# Minibinder design against the bacterial Death on curing protein

Target sequence: MSIWRWVDQHSLILLNDESLAEHGGASGLCDEGLLQSALARPRHLVAYGEPDLAELAAAYGIGIAKNHPFVDGNRRAAFLAVGLFLALNGWRLNVAQAEATLVMFDVAASTIDEEGFAAWIREHLKQR

Starting binder sequence: SDEDAREIVENIVEELREIRKKRRELIEELIEQGFDEEVVKLLLGLLSEFSWVFLILELLSKAF

In silico complex, binder last:
Amino acid sequence: MSIWRWVDQHSLILLNDESLAEHGGASGLCDEGLLQSALARPRHLVAYGEPDLAELAAAYGIGIAKNHPFVDGNRRAAFLAVGLFLALNGWRLNVAQAEATLVMFDVAASTIDEEGFAAWIREHLKQR
Amino acid sequence: SDEDAREIVENIVEELREIRKKRRELIEELIEQGFDEEVVKLLLGLLSEFSWVFLILELLSKAF
């Protein structure tokens, strides 16, 4: 039985558009299938294991950063997906803006793996 | 439900657009009064690429 509330595609696209409107970049998707695949990763973890909140959030972030489904803003979209997932499930990140910026560069550059990113999220979780 | 969460996000997006509009109007007014554009943008926190993302996350946290 799943107790998780999942990130929907439409919401993430809307949030990425707002991020791009402020900081620049072209809106839209390079490939809708790549976005759908990235958003399916956490559900697959539940189907084949017992992931915790941080592991599910990390799967969203890594999936979007790796699949690069948007024309622009994929690093920020990855972080937005993490944040939206946490909020839907009653949590938030408690982290300085500069530190989050740095970890998302590492995610995009593949210098932190999914397990490491999950550990980072777990260290910065705060329940609401 | 998915429809409830989507509706909340849509409302947040409308709020973000209003905030951006009001910030733009304030910046334009201050520049017209003779303030330095770069100083105004710095004080409003508009020079960081993740600043807007954090505002979005703040609103999401409050809404859910």
């Amino acid at each position: 039985m799943s107790i998780w509330r999942w990130v929907d595609q439409h919401s993430l696209i809307l949030l990425n558009d707002e991020s791009l409107a402020e900081h620049g970049g072209a809106s839209g998707l390079c490939d809708e299938g790549l976005l759908q695949s990235a958003l399916a990763r956490p559900r697959h973890l539940v189907a084949y294991g017992e992931p915790d909140l941080a592991e599910l959030a990390a799967a969203y972030g890594i999936g979007i950063a790796k699949n690069h489904p948007f024309v622009d803003g994929n690093r920020r979209a990855a972080f937005l997906a993490v944040g939206l997932f946490l909020a839907l499930n009653g949590w938030r990140l408690n982290v300085a803006q500069a530190e989050a910026t740095l970890v998302m560069f590492d995610v995009a550059a593949s210098t932190i793996d999914e397990e490491g990113f999950a550990a980072w999220i777990r260290e910065h979780l705060k329940q609401r | 439900s998915d429809e409830d969460a989507r509706e909340i996000v849509e409302n947040i997006v409308e709020e973000l657009r209003e905030i951006r509009k009001k910030r733009r109007e304030l910046i334009e007014e201050l520049i017209e009064q003779g303030f330095d554009e770069e100083v105004v943008k710095l004080l409003l926190g508009l020079l960081s690429e993740f600043s807007w993302v954090f505002l979005i996350l703040e609103l999401l946290s409050k809404a859910f």

None of these binders has been made or assayed; all structures and binding effects are computed predictions.

## The start of helix 3 and the binder's C terminus

Step 1. Relative to the starting design, L16A+R17Y+S48P+F64Y gives a poorer predicted binder. Binder R17 forms a salt bridge with target E18, which Y17 only grazes, and P48 lacks the serine's hydrogen bond to target Q97. Binder A16 and Y64 keep their predecessors' partners, so the lost polar contacts are the likelier cause.

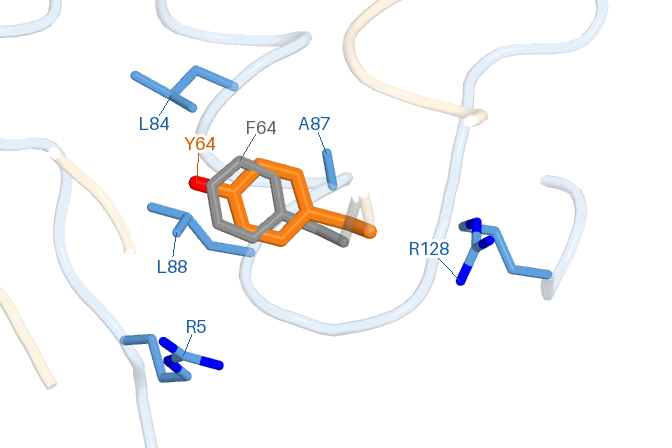
F64Y beside target A87, L88 and R128, with the old side chain gray, the new one orange and target residues blue. The close-ups each come from a single predicted structure, whose polar contacts are dashed; the text counts only contacts that most of the models share.

Step 2. The binder is modified through E49D+F50L+S51T+F64M, and its predicted affinity falls. Binder D49 adds a salt bridge to target R76, T51 hydrogen-bonds to target Q97, and M64 reaches target L84. The smaller L50, however, gains target A100 but loses R76 and M104, which may outweigh these additions.

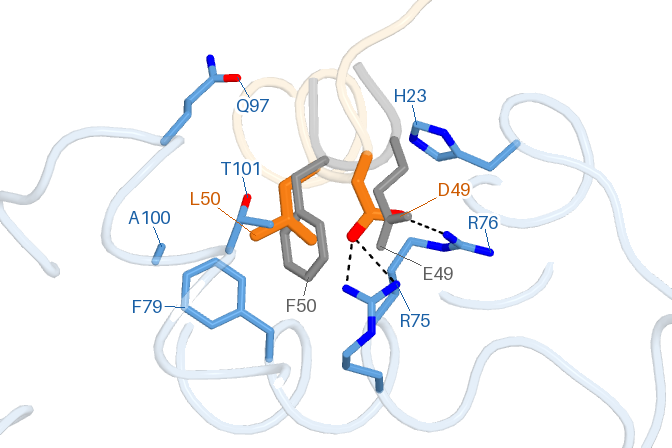
F50L and E49D near target R75, R76, F79 and T101.

Step 3. W52Y+F54E+L55F is a predicted loss for binding. Binder Y52 hydrogen-bonds to target E18 and adds packing against S19, while position 55 has no stable partner. Binder E54 gives up the ring's contacts with target F79, V95 and A100, and a charge near that nonpolar patch is plausibly costly.

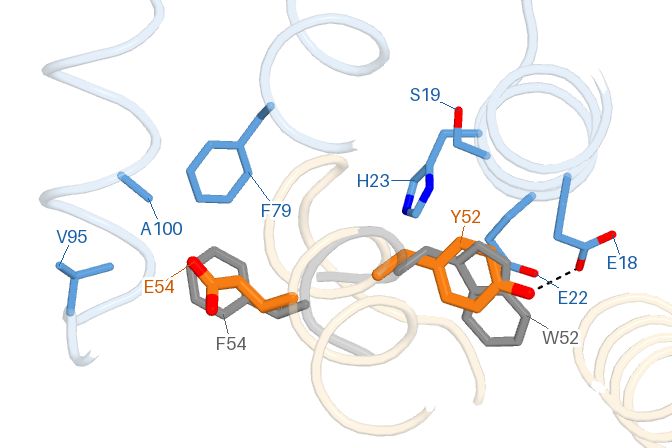
W52Y and F54E with target E18, S19, F79 and V95.

Step 4. The binder is changed by R17D+E49L+F50M, and modelled binding is impaired. Binder D17 replaces the salt bridge to target E18 with a like charge, L49 cannot pair with target R75, and M50 loses target R76 and M104. Any of these could contribute.

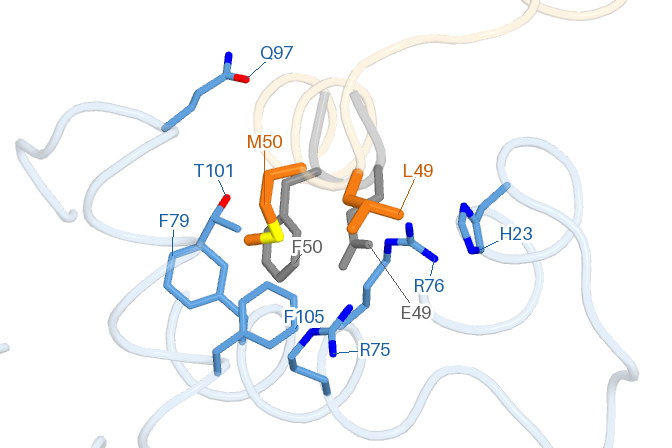
F50M and E49L near target H23, R75, R76 and F79.

## The central face of helix 3

Step 5. Against the target, R20H+E49M+L57R makes for a far worse predicted binder. The complex cannot be modelled reliably, so the new contacts are unknown. The mutations remove the side chains that pair with target E18 and R75, and put a charge where binder L57 rests on target F79, L80 and G83.

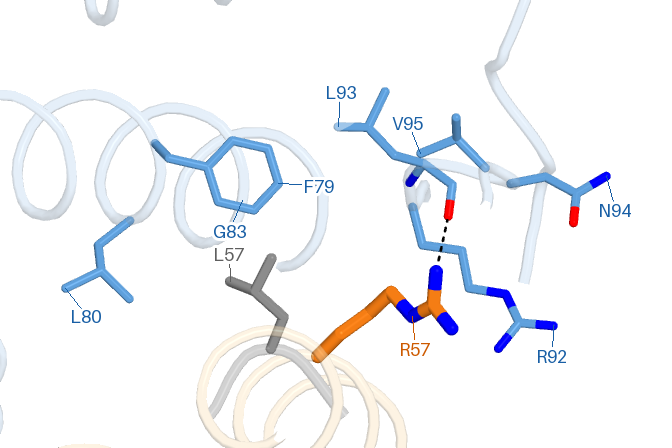
L57R with target F79, L80 and G83.

Step 6. Relative to the working design, still the starting sequence, V53Q+F54V+L60I gives a roughly equivalent predicted binder. Binder Q53 keeps the valine's packing and adds hydrogen bonds to target S19 and H23, and I60 picks up target L15. Binder V54 retains only target Q97, so gains and losses may cancel. These mutations are not carried forward.

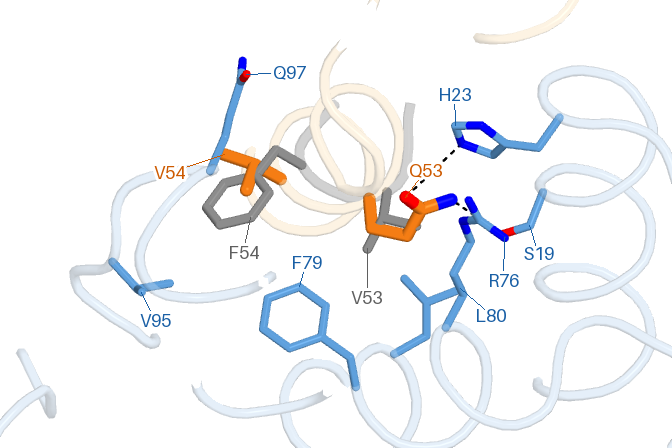
V53Q and F54V among target S19, H23, F79 and Q97.

Step 7. The binder is modified through R6I+E49P+W52Y+F54V, and its predicted affinity rises. This becomes the working design. Binder W52 hydrogen-bonds to the backbone of target E18, whereas Y52 bonds to E18 and lies against it, S19 and E22. Binder P49 exchanges a salt bridge with target R75 for packing against H23 and R76, and proline often suits a helix's first turn. Binder I6 likewise trades its salt bridge with target D8 for packing, and V54 again touches only target Q97. No mutation is isolated, but Y52 also appears in step 3, suggesting that its companions explain that loss.

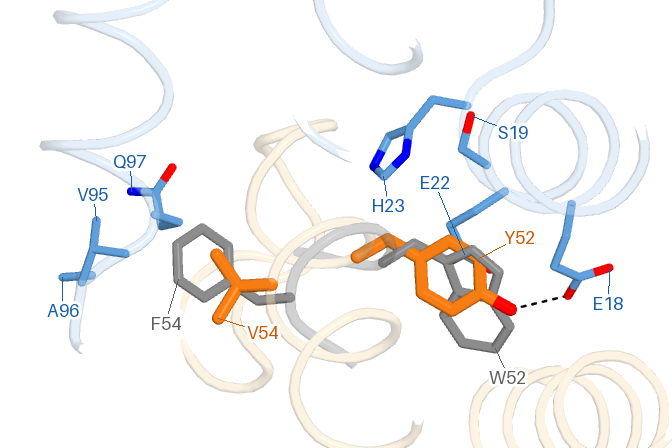
W52Y and F54V with target E18, S19, E22 and Q97.

Step 8. D4E+I31V+F50W is a computed gain for binding and is carried forward. Binder positions 4 and 31 make no lasting target contact before or after. Binder W50 meets the same target residues as F50: R75, R76, F79, A100, T101 and M104. Its larger ring may fill this site more fully, although the other mutations could act through the fold.

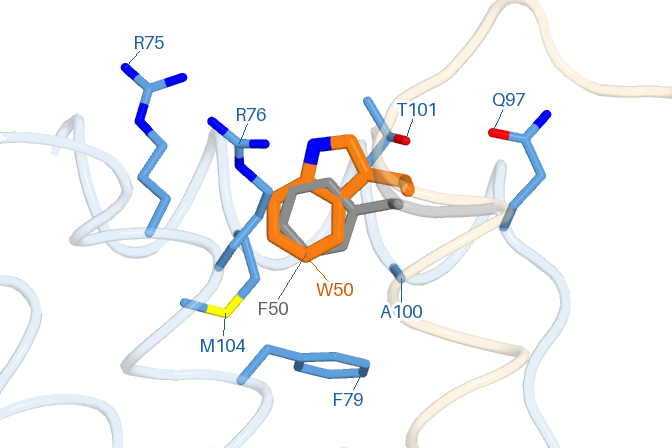
F50W among target R75, R76, F79, A100, T101 and M104.

## Helix 1, the loop and the adjoining face of helix 3

Step 9. The binder is changed by I6F+L47V+S48N, and modelled binding is enhanced, so these mutations join the working design. Binder F6 leaves target D8, keeps H10 and gains S11 and L14. Binder N48 packs against target Q97 in place of a hydrogen bond, and position 47 still only brushes target H23. The aromatic ring's wider coverage is a plausible source of the gain.

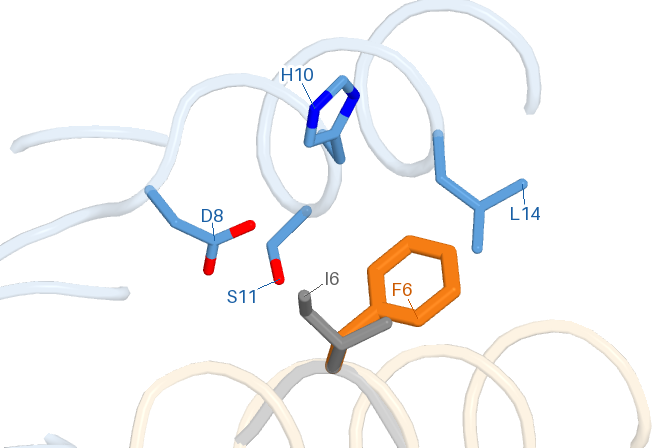
I6F beside target D8, H10, S11 and L14.

Step 10. Against the target, S1D+E10M+L46S+L57K makes for a worse predicted binder. Binder K57 hydrogen-bonds to the backbone of target L93 but abandons L80 and G83, and position 46 loses its backbone hydrogen bond to target H23. Binder positions 1 and 10 keep their partners. Together with step 5, this suggests that a positive charge suits the site around binder L57 poorly.

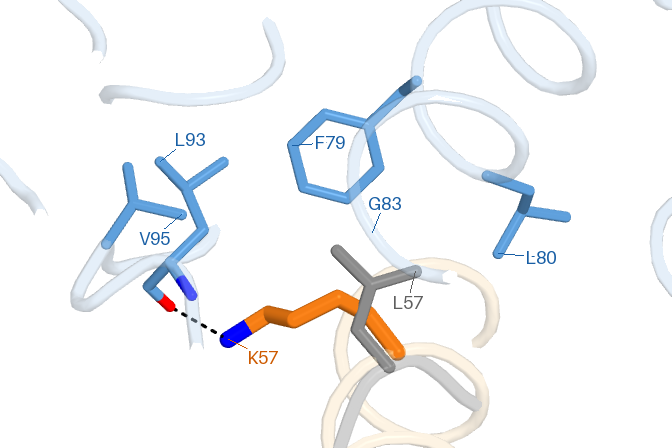
L57K near target F79, L80, G83 and L93.

Step 11. Relative to the working design, L16F+P49V+W50M+Y52R gives a much poorer predicted binder. Binder F16 and V49 retain the earlier contacts, and R52 forms salt bridges with target E18 and E22. Binder M50, however, no longer reaches target R75, R76 or M104. The new charge pairs apparently cannot make up for the missing aromatic rings.

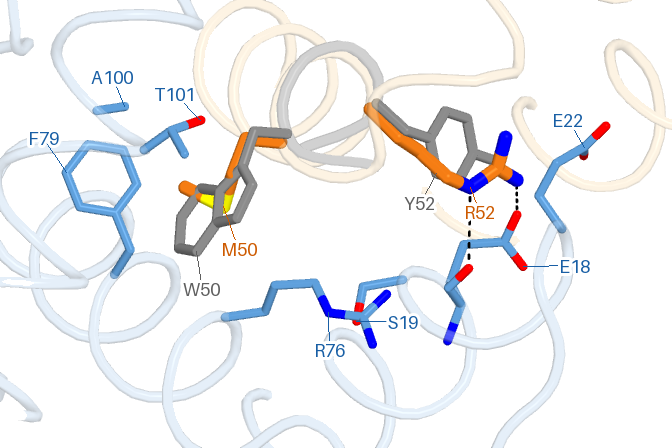
W50M and Y52R with target E18, E22, F79 and T101.

Step 12. The binder is modified through E10P+V13T+W50Y+F64L, and its expected affinity falls. Binder Y50 exchanges target R75 for Q97, T13 loosens from target L14 and E18, and L64 loses target L84. Binder P10 still touches target L14 but may distort helix 1, consistent with binder F6 losing target S11 and L14.

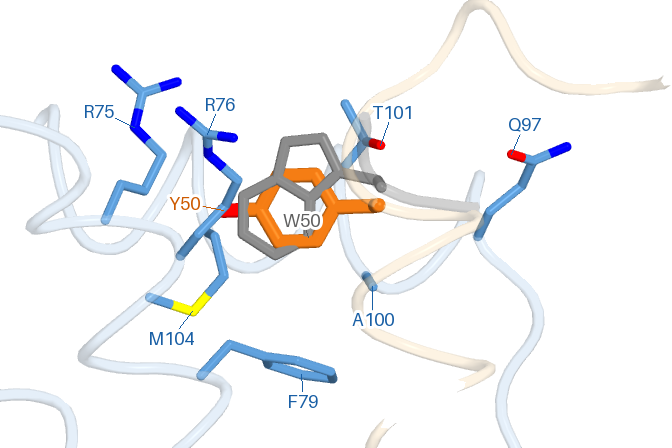
W50Y among target R75, R76, F79, Q97 and M104.

Step 13. E10L+L16K+N48A is a large predicted loss for binding. Binder L10 keeps target L14, but K16 scarcely meets target E18 and A48 leaves target Q97. The salt bridge from binder R17 to target E18 also disappears, as does the backbone hydrogen bond from binder S51 to target Q97. These indirect losses may explain the size of the drop, despite a new salt bridge between binder R20 and target E22.

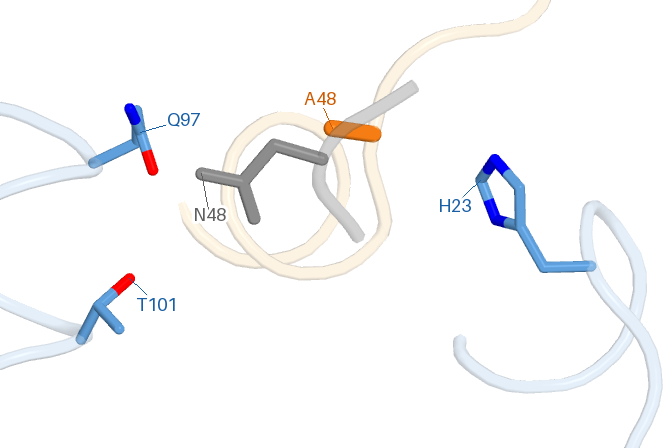
N48A near target H23, Q97 and T101.

## The surfaces around target L15, E18 and L84

Step 14. The binder is changed by A5H+E10M+R23Y+L60T, and computed binding is impaired. Binder H5 gains packing against target L88, M10 keeps target L14, and Y23 loses a marginal contact with target E22. The shorter, more polar T60 holds target L84 but not L15, which probably weakens the nonpolar packing.

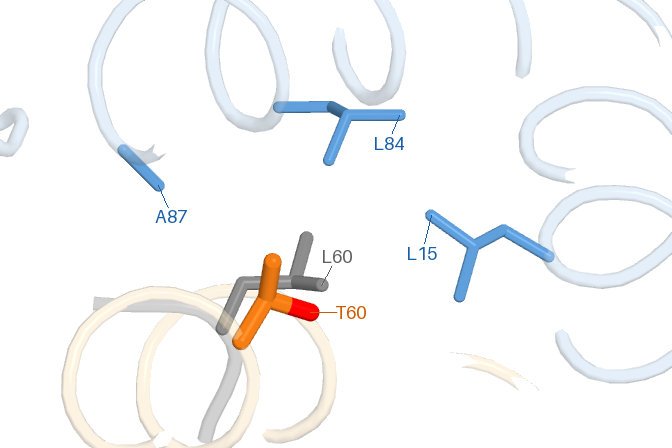
L60T beside target L15, L84 and A87.

Step 15. Against the target, E10Y+R17E+Y52F makes for a far worse predicted binder. Binder Y10 stays on target L14, while the other mutations converge on target E18. Binder E17 turns a salt bridge into a like-charge encounter, and F52 keeps the tyrosine's packing but lacks its hydrogen bond. Depriving this acidic residue of polar partners is the likely cost.

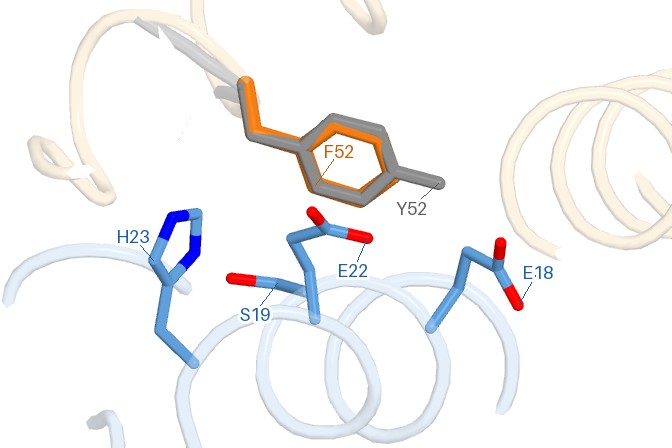
Y52F with target E18, S19, E22 and H23.

Step 16. Relative to the working design, L16F+Y52F+L60Y gives a much poorer predicted binder. Binder F52 loses the hydrogen bond to target E18 and the packing against E22, which binder F16 now touches. Binder Y60 adds target G83, A87 and a hydrogen bond to the L80 backbone, but binder L57 loses target L80 and G83. The tyrosine may crowd its neighbor out.

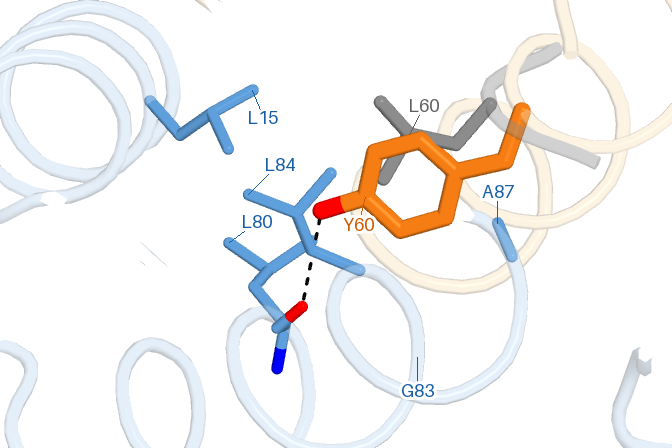
L60Y among target L15, L80, G83, L84 and A87.

## The whole interface

The best design is that of step 9, which is predicted to bind far better than the start. It combines steps 7, 8 and 9 and carries D4E+R6F+I31V+L47V+S48N+E49P+F50W+W52Y+F54V.

Final binder sequence: SDEEAFEIVENIVEELREIRKKRRELIEELVEQGFDEEVVKLLLGLVNPWSYVVLILELLSKAF

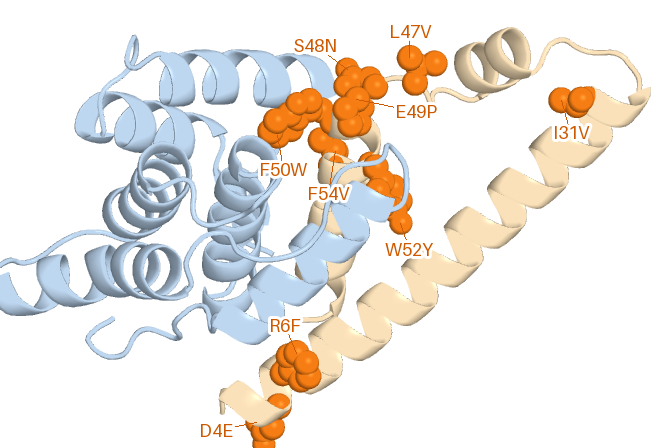
The final complex, with the target pale blue, the binder pale orange and side chains that differ from the start as orange spheres.

Because every step combines mutations, preferences at single positions are inferences. The predictions favor a large aromatic residue, tryptophan, at binder position 50, against target R75, R76, F79 and M104. Around target E18, they favor a hydrogen-bonding tyrosine at binder position 52, arginines at 17 and 20, and leucine at 16. The nonpolar surface of target L15, F79, L80 and L84 suits medium aliphatic side chains at binder positions 57 and 60. Binder F6, V9 and V13 cover target L14, and binder F64 covers target A87 and L88. Proline at binder position 49 and valine at 54 are accommodated, and the original salt bridges from positions 6 and 49 appear dispensable.

The predictions disfavor designs with an acidic residue at binder position 17 or 54, leucine or methionine at 50, phenylalanine or arginine at 52, a positive charge at 16 or 57, threonine or tyrosine at 60, or proline within helix 1.